# Substitutions in a minibinder against a HepT-like domain-containing protein

The target is a HepT-like domain-containing protein from Spirochaetota.

Target sequence: MSETIQTLRAILTESREQLDELYRTVNQVYDEDLPKIGRSNRSALMVAGLLENYYTCLETLFVRIAQTFENNLSPERWHTDLLERMALSIEGVRIAAVSRENQSRLTELLKFRHFRRYFFELEYDWDRLAFLRKKLDQAHPVVLRDLATFDEFLHALNAK

Starting binder sequence: MSVEERLEILKEIISKATDEKIKKRLSAAYKFIVDEYEKGDTEENIRYYIKFLAKLVQKYRENLSDEDLEKVRKILEELS

Here is the predicted structure of the unmutated complex.
Amino acid sequence: MSETIQTLRAILTESREQLDELYRTVNQVYDEDLPKIGRSNRSALMVAGLLENYYTCLETLFVRIAQTFENNLSPERWHTDLLERMALSIEGVRIAAVSRENQSRLTELLKFRHFRRYFFELEYDWDRLAFLRKKLDQAHPVVLRDLATFDEFLHALNAK
Amino acid sequence: MSVEERLEILKEIISKATDEKIKKRLSAAYKFIVDEYEKGDTEENIRYYIKFLAKLVQKYRENLSDEDLEKVRKILEELS
């Protein structure tokens, strides 16, 4: 099988580990750090940065998936948002990398990353961070499941 | 006030900013919100973004008239 598929499987494995580590770090901040240092602008920056890094890690993987499977697709698909593309099964090409139930949750993380670009000078709203934390809590186990399913797809491609 | 009315008020205020770097900064944030609104983001998210644009405009109050600052204060009150 192509070295390209073997390389993507290795990247997928590394990405799953990184996402899980980021999620554990978010939990450690909430469970261990916030009780000690409080909810301040500084601790909000820690949480906001981790949320952004989680989505960025996931998006980096999505780019590699797209580069592997979608370089030959029509120009019209290049205008579709990457997250939307990952939620689509492309017949004869690849399965979805993101389940439909998770698309809306991950979209909120993406929107938050965009929000940070424009409002980085202001203090964060802790109610908003709590909303996003809830979305991440719901999303993360599904992300791991979806990526495990995608790895099985890659394994099957590798075996033929 | 409607989402559109708030955005129009903030757009007009931003256009009057005296410092060109501040005007450019605020205009970029305004455009982000308009783009998300046109994409059909939730009312909750759009209200949240407008609240933060109003806070950002208020941060640069030295570039604004007292009349415009009062308009921004009213927007923040309604969205609090």
């Amino acid at each position: 099988m192509s070295e390209t598929i073997q390389t993507l499987r290795a990247i997928l494995t590394e990405s799953r580990e990184q996402l899980d580590e980021l999620y554990r770090t978010v939990n450690q901040v909430y469970d261990e750090d916030l009780p000690k240092i409080g909810r301040s602008n500084r601790s909000a920056l820690m949480v906001a940065g981790l949320l952004e890094n989680y989505y960025t890690c996931l998006e980096t993987l999505f780019v590699r998936i797209a580069q592997t499977f979608e370089n030959n697709l029509s120009p019209e698909r290049w205008h579709t948002d990457l997250l939307e593309r990952m939620a689509l099964s492309i017949e004869g090409v690849r399965i979805a990398a993101v389940s439909r139930e998770n698309q809306s949750r991950l979209t909120e993380l993406l929107k938050f990353r965009h929000f940070r670009r424009y409002f980085f000078e202001l203090e964060y709203d802790w109610d908003r961070l709590a909303f996003l934390r809830k979305k991440l809590d719901q999303a993360h186990p599904v992300v791991l499941r979806d990526l495990a399913t995608f790895d099985e797809f890659l394994h099957a491609l590798n075996a033929k | 006030m409607s989402v559109e009315e708030r955005l129009e008020i903030l757009k007009e205020i931003i256009s009057k900013a005296t410092d060109e770097k501040i005007k450019k900064r605020l205009s970029a944030a305004y455009k982000f919100i308009v783009d998300e609104y046109e994409k059909g983001d939730t009312e909750e998210n759009i209200r949240y973004y407008i609240k933060f644009l109003a806070k950002l405009v208020q941060k640069y109050r030295e570039n604004l008239s007292d009349e415009d600052l009062e308009k921004v204060r009213k927007i923040l009150e309604e969205l609090s």

All structures and changes in binding described here are computational predictions, and none has been confirmed by measurement.

(1) For the L56→Y variant, predicted binding to the target deteriorates. Binder L56, in helix 3, rests against target F119 and L122, and tyrosine keeps both contacts. Elsewhere, binder R25 loses its hydrogen bond to the backbone of target Y118 and its salt bridge with target E121. The larger, stiffer side chain may disturb the fit that supports these polar interactions. The starting design remains the running best.

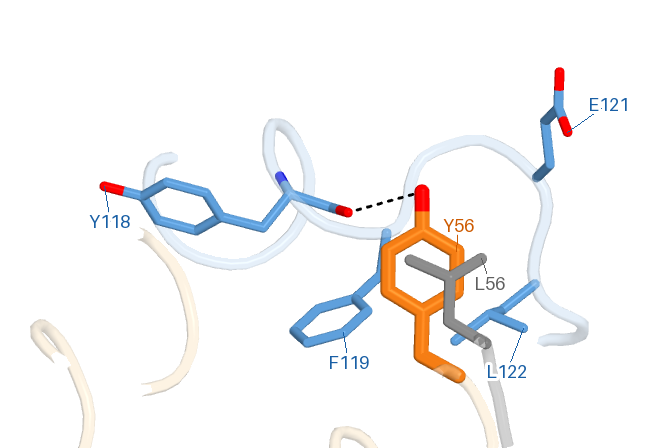
Binder L56→Y with target Y118, F119, E121 and L122, showing the old side chain in gray, the new one in orange and target residues in blue. Only one of the repeated predictions is pictured each time, with dashes for its possible hydrogen bonds; the text counts only contacts that most of the models share.

(2) E36→Q/Y48→Q/F52→L/K59→S in the binder, when compared with the running best, produces far looser predicted binding. Binder Y48 originally lies against target F115, D125 and R128, and binder F52 against target F115, F119 and L122, whereas E36 and K59 only graze the target. The variant cannot be placed reliably, so its contacts are unknown. Removing two aromatic rings from helix 3 is a plausible cause, although no substitution is isolated. None is kept.

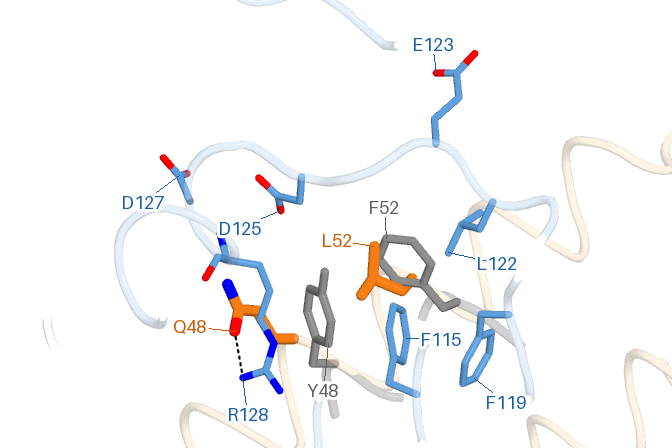
Binder Y48→Q/F52→L with target F115, F119, L122, E123, D125, D127 and R128.

(3) The model suggests that F32→T/Y49→Q/F52→W/K59→H leaves affinity for the target far lower than before. In the running best, F32 in helix 2 meets target H114, F115, Y118 and F119, and binder Y49 also covers target F115. Smaller polar residues would probably leave this aromatic patch poorly covered, while tryptophan at position 52 may crowd it. No dependable bound structure is available to separate these effects, and the set is dropped.

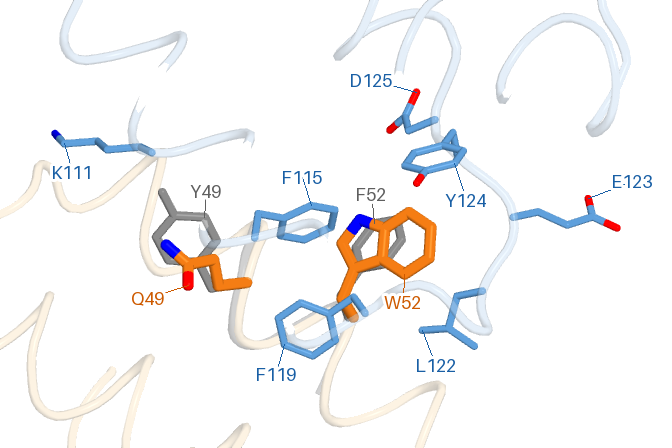
Binder Y49→Q/F52→W, overlaid on the earlier design's pose, with target residues including K111, F115, F119 and L122.

(4) The next substitution is F52→Y. Predicted affinity for the target is greatly improved. This helix 3 position keeps its contacts with target F115, F119 and L122, and the added hydroxyl forms a hydrogen bond to the backbone of target E123. Binder K59 also settles against target E121. Tyrosine appears to suit a site where nonpolar side chains border an accessible loop backbone, since it can engage both. This variant becomes the running best.

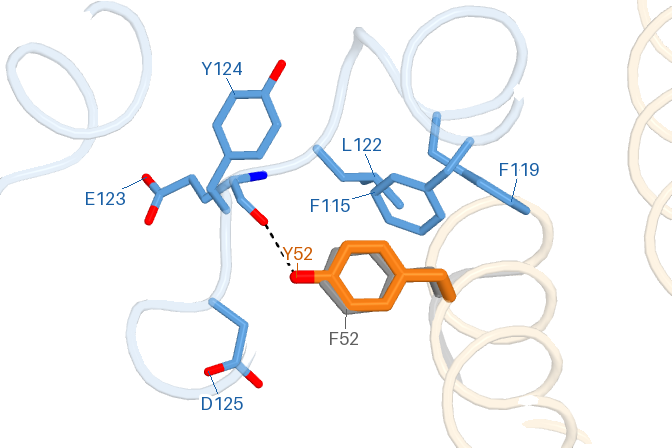
Binder F52→Y with target F115, F119, L122, E123, Y124 and D125.

(5) For the I22→V variant, binding to the target is predicted to stay about the same. Neither side chain at this helix 2 position makes a lasting contact with the target, consistent with little effect from removing one methyl group. Binder L56 gains a contact with target E121, without evident benefit. The running best keeps I22.

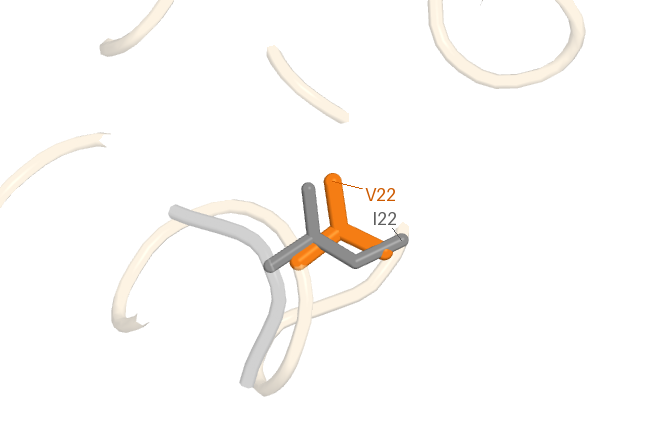
Binder I22→V, with no target residue near enough to be drawn.

(6) E36→L in the binder, when compared with the running best, produces tighter predicted binding. Both glutamate and leucine at this helix 2 position lie against target K111, so the contacts do not explain the gain. The glutamate forms no salt bridge with that lysine, and one possibility is that removing an unpaired charge beside the interface is favorable. L36 joins Y52 in the running best.

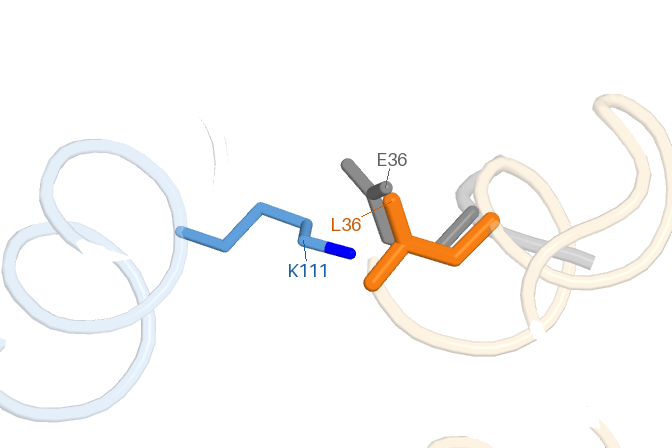
Binder E36→L beside target K111.

(7) The model suggests that K16→N leaves affinity for the target about where it was. Binder position 16 lies in helix 1, and neither lysine nor asparagine there engages the target consistently. Its positive charge therefore seems to matter little to the interface. The running best is unchanged.

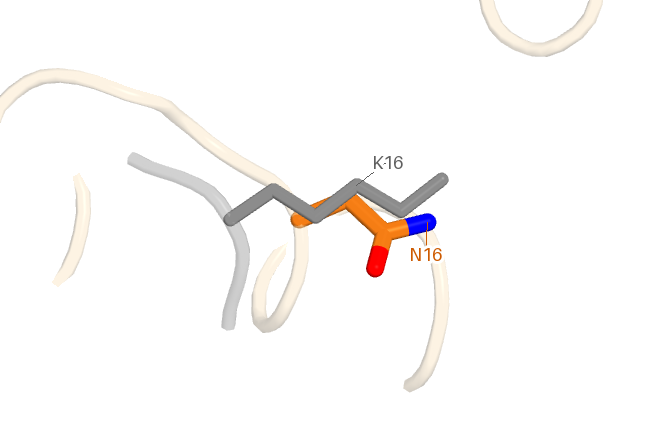
Binder K16→N, with no target residue within drawing distance.

(8) The next variant carries F32→I/Y48→E/K55→I/K59→N. Predicted affinity for the target is greatly reduced. Beforehand, binder F32 contacts target H114, F115 and Y118, and binder Y48 contacts target F115, D125 and R128. Binder K55 only brushes target L122, and binder K59 touches target E121. The new complex is too uncertain to interpret. The loss of two rings, together with a new negative charge near target D125, could account for the decline. The set is not retained.

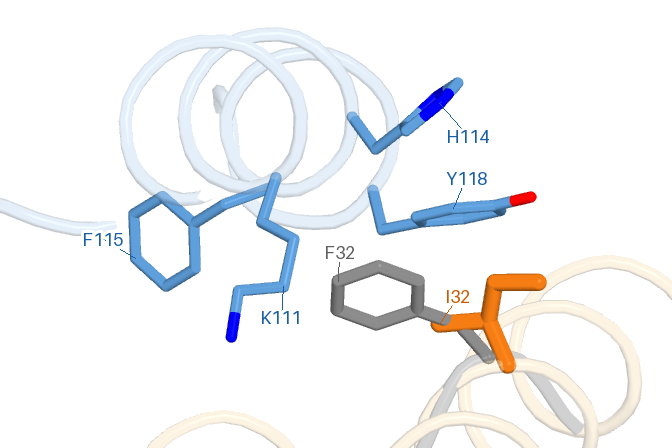
Binder F32→I, overlaid on the earlier design's pose, with target K111, H114, F115 and Y118.

(9) For the A28→L/N45→Y/Y48→D/L56→R variant, predicted binding to the target deteriorates sharply. In the running best, A28 touches target Y118, N45 forms hydrogen bonds with target E108 and R128, and Y48 and L56 together cover target F115, F119 and L122. The substitutions enlarge the first two residues and put charges at the other two, which may disrupt both polar pairing and nonpolar packing. No reliable binding mode emerges, so individual contributions remain unresolved. The running best stands.

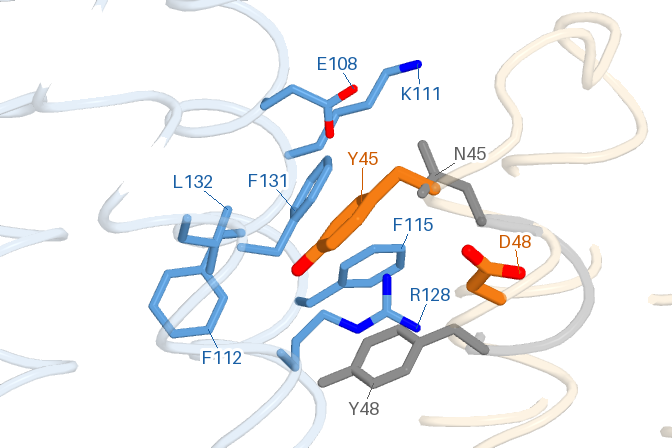
Binder N45→Y/Y48→D with target residues including E108, K111, F115 and R128.

(10) I22→V in the binder, now compared with a running best that contains L36, produces roughly equivalent predicted binding. As in variant 5, neither isoleucine nor valine maintains contact with the target. The position seems to tolerate this conservative exchange in both backgrounds, and I22 again stays.

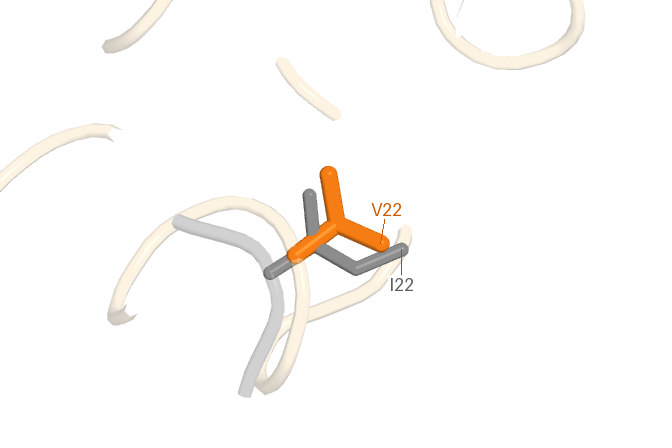
Binder I22→V, with no target residue close enough to appear.

(11) The model suggests that K16→N/L36→A/I46→L/V72→A leaves affinity for the target higher than before. One substitution falls in each of the four helices, and none of the new residues holds a steady contact with the target. Position 36 gives up its contact with target K111, so that contact appears dispensable here. Elsewhere, binder K51 gains a salt bridge with target D125, and binder L56 gains a contact with target E121. A small adjustment within the helical bundle may present helix 3 more favorably, but no single substitution can be credited. All four pass into the running best.

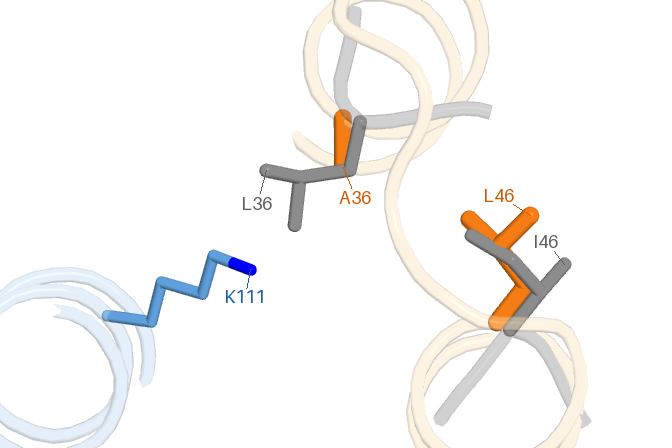
Binder L36→A/I46→L with target K111.

(12) The next variant carries A29→W/F32→H/N45→Y/Y49→D. Predicted affinity for the target is much reduced. Binder A29 previously sits against target F119, binder F32 and Y49 share target F115, and binder N45 bonds to target E108 and R128. The variant has no trustworthy placement on the target. Crowding at positions 29 and 45, and greater polarity against the target's aromatic rings, are possible causes. None of the substitutions is carried forward.

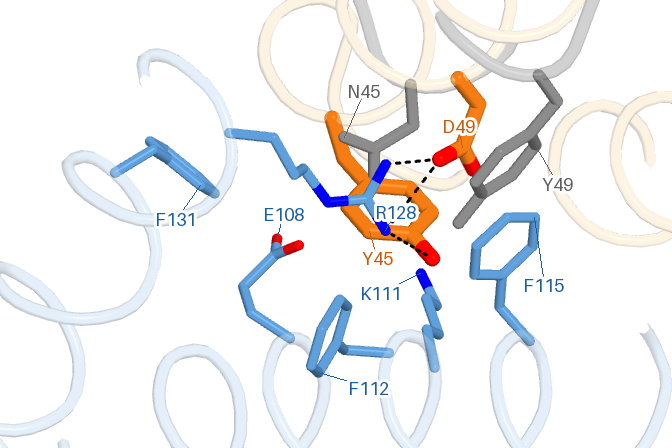
Binder N45→Y/Y49→D with target E108, K111, F112, F115, R128 and F131.

(13) For the L56→H variant, binding to the target is expected to deteriorate greatly. Histidine still meets target F119 and L122 but lacks leucine's contact with target E121. Binder R25 loses its hydrogen bond to the backbone of target Y118 and its contact with target F120. A new salt bridge between binder K59 and target E121 does not appear to compensate. Tyrosine in variant 1 costs the same hydrogen bond, suggesting that an aliphatic side chain at position 56 preserves the local fit better than a ring bearing polar atoms. L56 is kept.

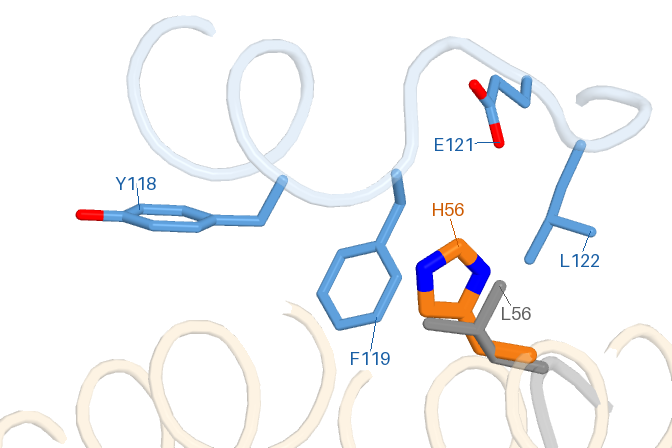
Binder L56→H with target Y118, F119, E121 and L122.

(14) A29→S/I33→V/D41→P/Y52→F in the binder, when compared with the running best, produces looser predicted binding. Proline in the binder loop removes the salt bridge from D41 to target K111, although it also removes a negative charge close to target E108. Phenylalanine at position 52 keeps the nonpolar contacts but loses tyrosine's hydrogen bonds, which in this background reach the backbone of both target E123 and D125. These losses may outweigh the gains: binder S29 bonds to the backbone of target Y118, and binder V33 and Y60 settle against target F119 and E121, respectively. The set is discarded.

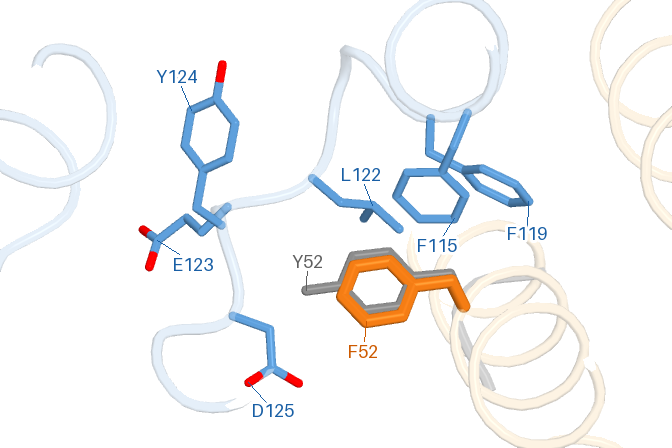
Binder Y52→F with target F115, F119, L122, E123, Y124 and D125.

(15) The model suggests that K51→H leaves affinity for the target essentially where it was. Lysine at this helix 3 position forms a salt bridge with target D125, whereas histidine makes no persistent contact. The bridge thus seems to contribute little, as is common when water competes for the charges, and it is unlikely to explain the gain in variant 11 by itself. K51 remains.

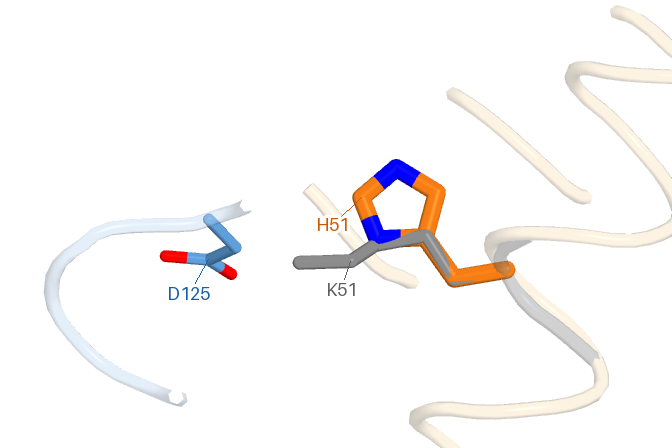
Binder K51→H with target D125.

(16) The next substitution is Y52→L. Predicted affinity for the target is reduced. Leucine still touches target F115, F119 and L122, but its side chain cannot form hydrogen bonds to the backbone of target E123 and D125. Binder L53 and L56 also lose contact with target F119, while binder I33 gains it. Both the missing bonds and the altered packing around that ring may contribute. The running best retains Y52.

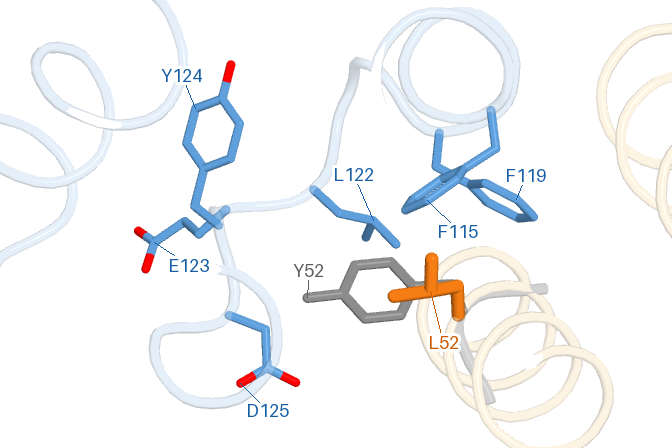
Binder Y52→L with target F115, F119, L122, E123, Y124 and D125.

(17) For the A28→D/K39→E/Y52→N/N63→A variant, predicted binding to the target is about unchanged. Binder position 28 still touches target Y118, and positions 39 and 63 make no steady contact before or after. Asparagine at position 52 meets target F115, F119 and L122 but lacks tyrosine's bonds to the target backbone. Binder I33 and Y60 gain contacts with target F119 and E121, respectively. Given variants 14 and 16, the contacts do not readily explain this tolerance. The accompanying substitutions may compensate, and the hydrogen bonds are apparently not required in every setting. The running best is not replaced.

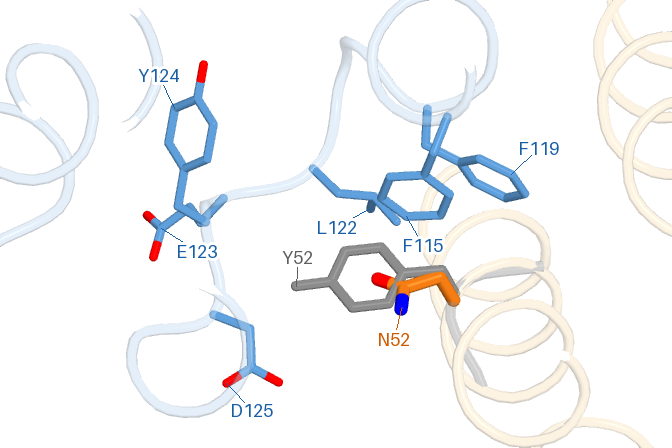
Binder Y52→N with target F115, F119, L122, E123, Y124 and D125.

(18) A29→V in the binder, when compared with the running best, produces far looser predicted binding. Both residues at this helix 2 position contact target F119. With valine, however, binder L53 and L56 lose that same ring, and binder A28 loses target Y118. The branched side chain probably acts as a wedge, keeping its own contact while holding the target away from its neighbors. A29 is kept.

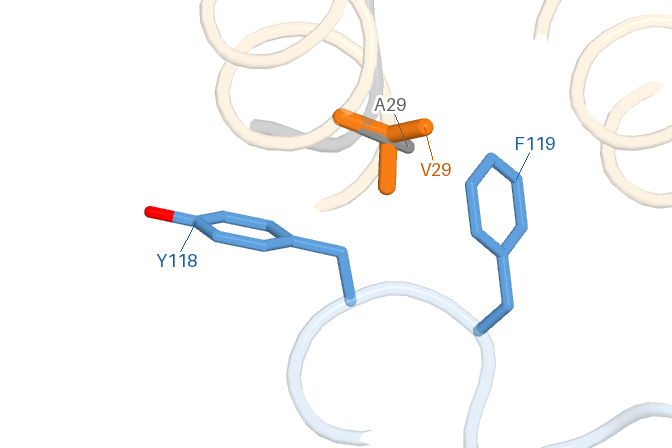
Binder A29→V with target Y118 and F119.

The best design overall is variant 11, which differs from the start by K16→N/E36→A/I46→L/F52→Y/V72→A. Its predicted binding is far better than that of the starting design, and its interface is modelled with confidence.

Final binder sequence: MSVEERLEILKEIISNATDEKIKKRLSAAYKFIVDAYEKGDTEENLRYYIKYLAKLVQKYRENLSDEDLEKARKILEELS

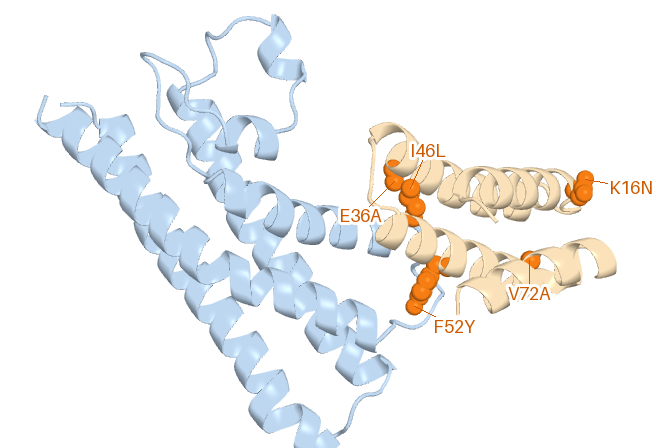
The whole final complex, with the target in pale blue, the binder in pale orange and side chains that differ from the start as orange spheres.

The predictions favor a binder whose helices 2 and 3 fit closely around target F115, Y118, F119 and L122. Aromatic residues at binder positions 32, 48 and 49 cover target F115, although these positions are varied only in combination with others. Target F119 is best served by a very small residue at binder position 29, with leucines at 53 and 56 alongside. At position 52, the best-supported choice is tyrosine, which combines ring packing with hydrogen bonds to the backbone of target E123 and D125.

Around this center, the favored designs keep polar links from binder R25 to target Y118 and E121, from binder N45 to target E108 and R128, and from binder D41 to target K111. They carry a nonpolar residue at position 36, while the salt bridge from binder K51 appears optional. The predictions disfavor valine at 29, tyrosine or histidine at 56, phenylalanine or leucine in place of Y52, and combinations that exchange interface aromatics for smaller polar or charged side chains.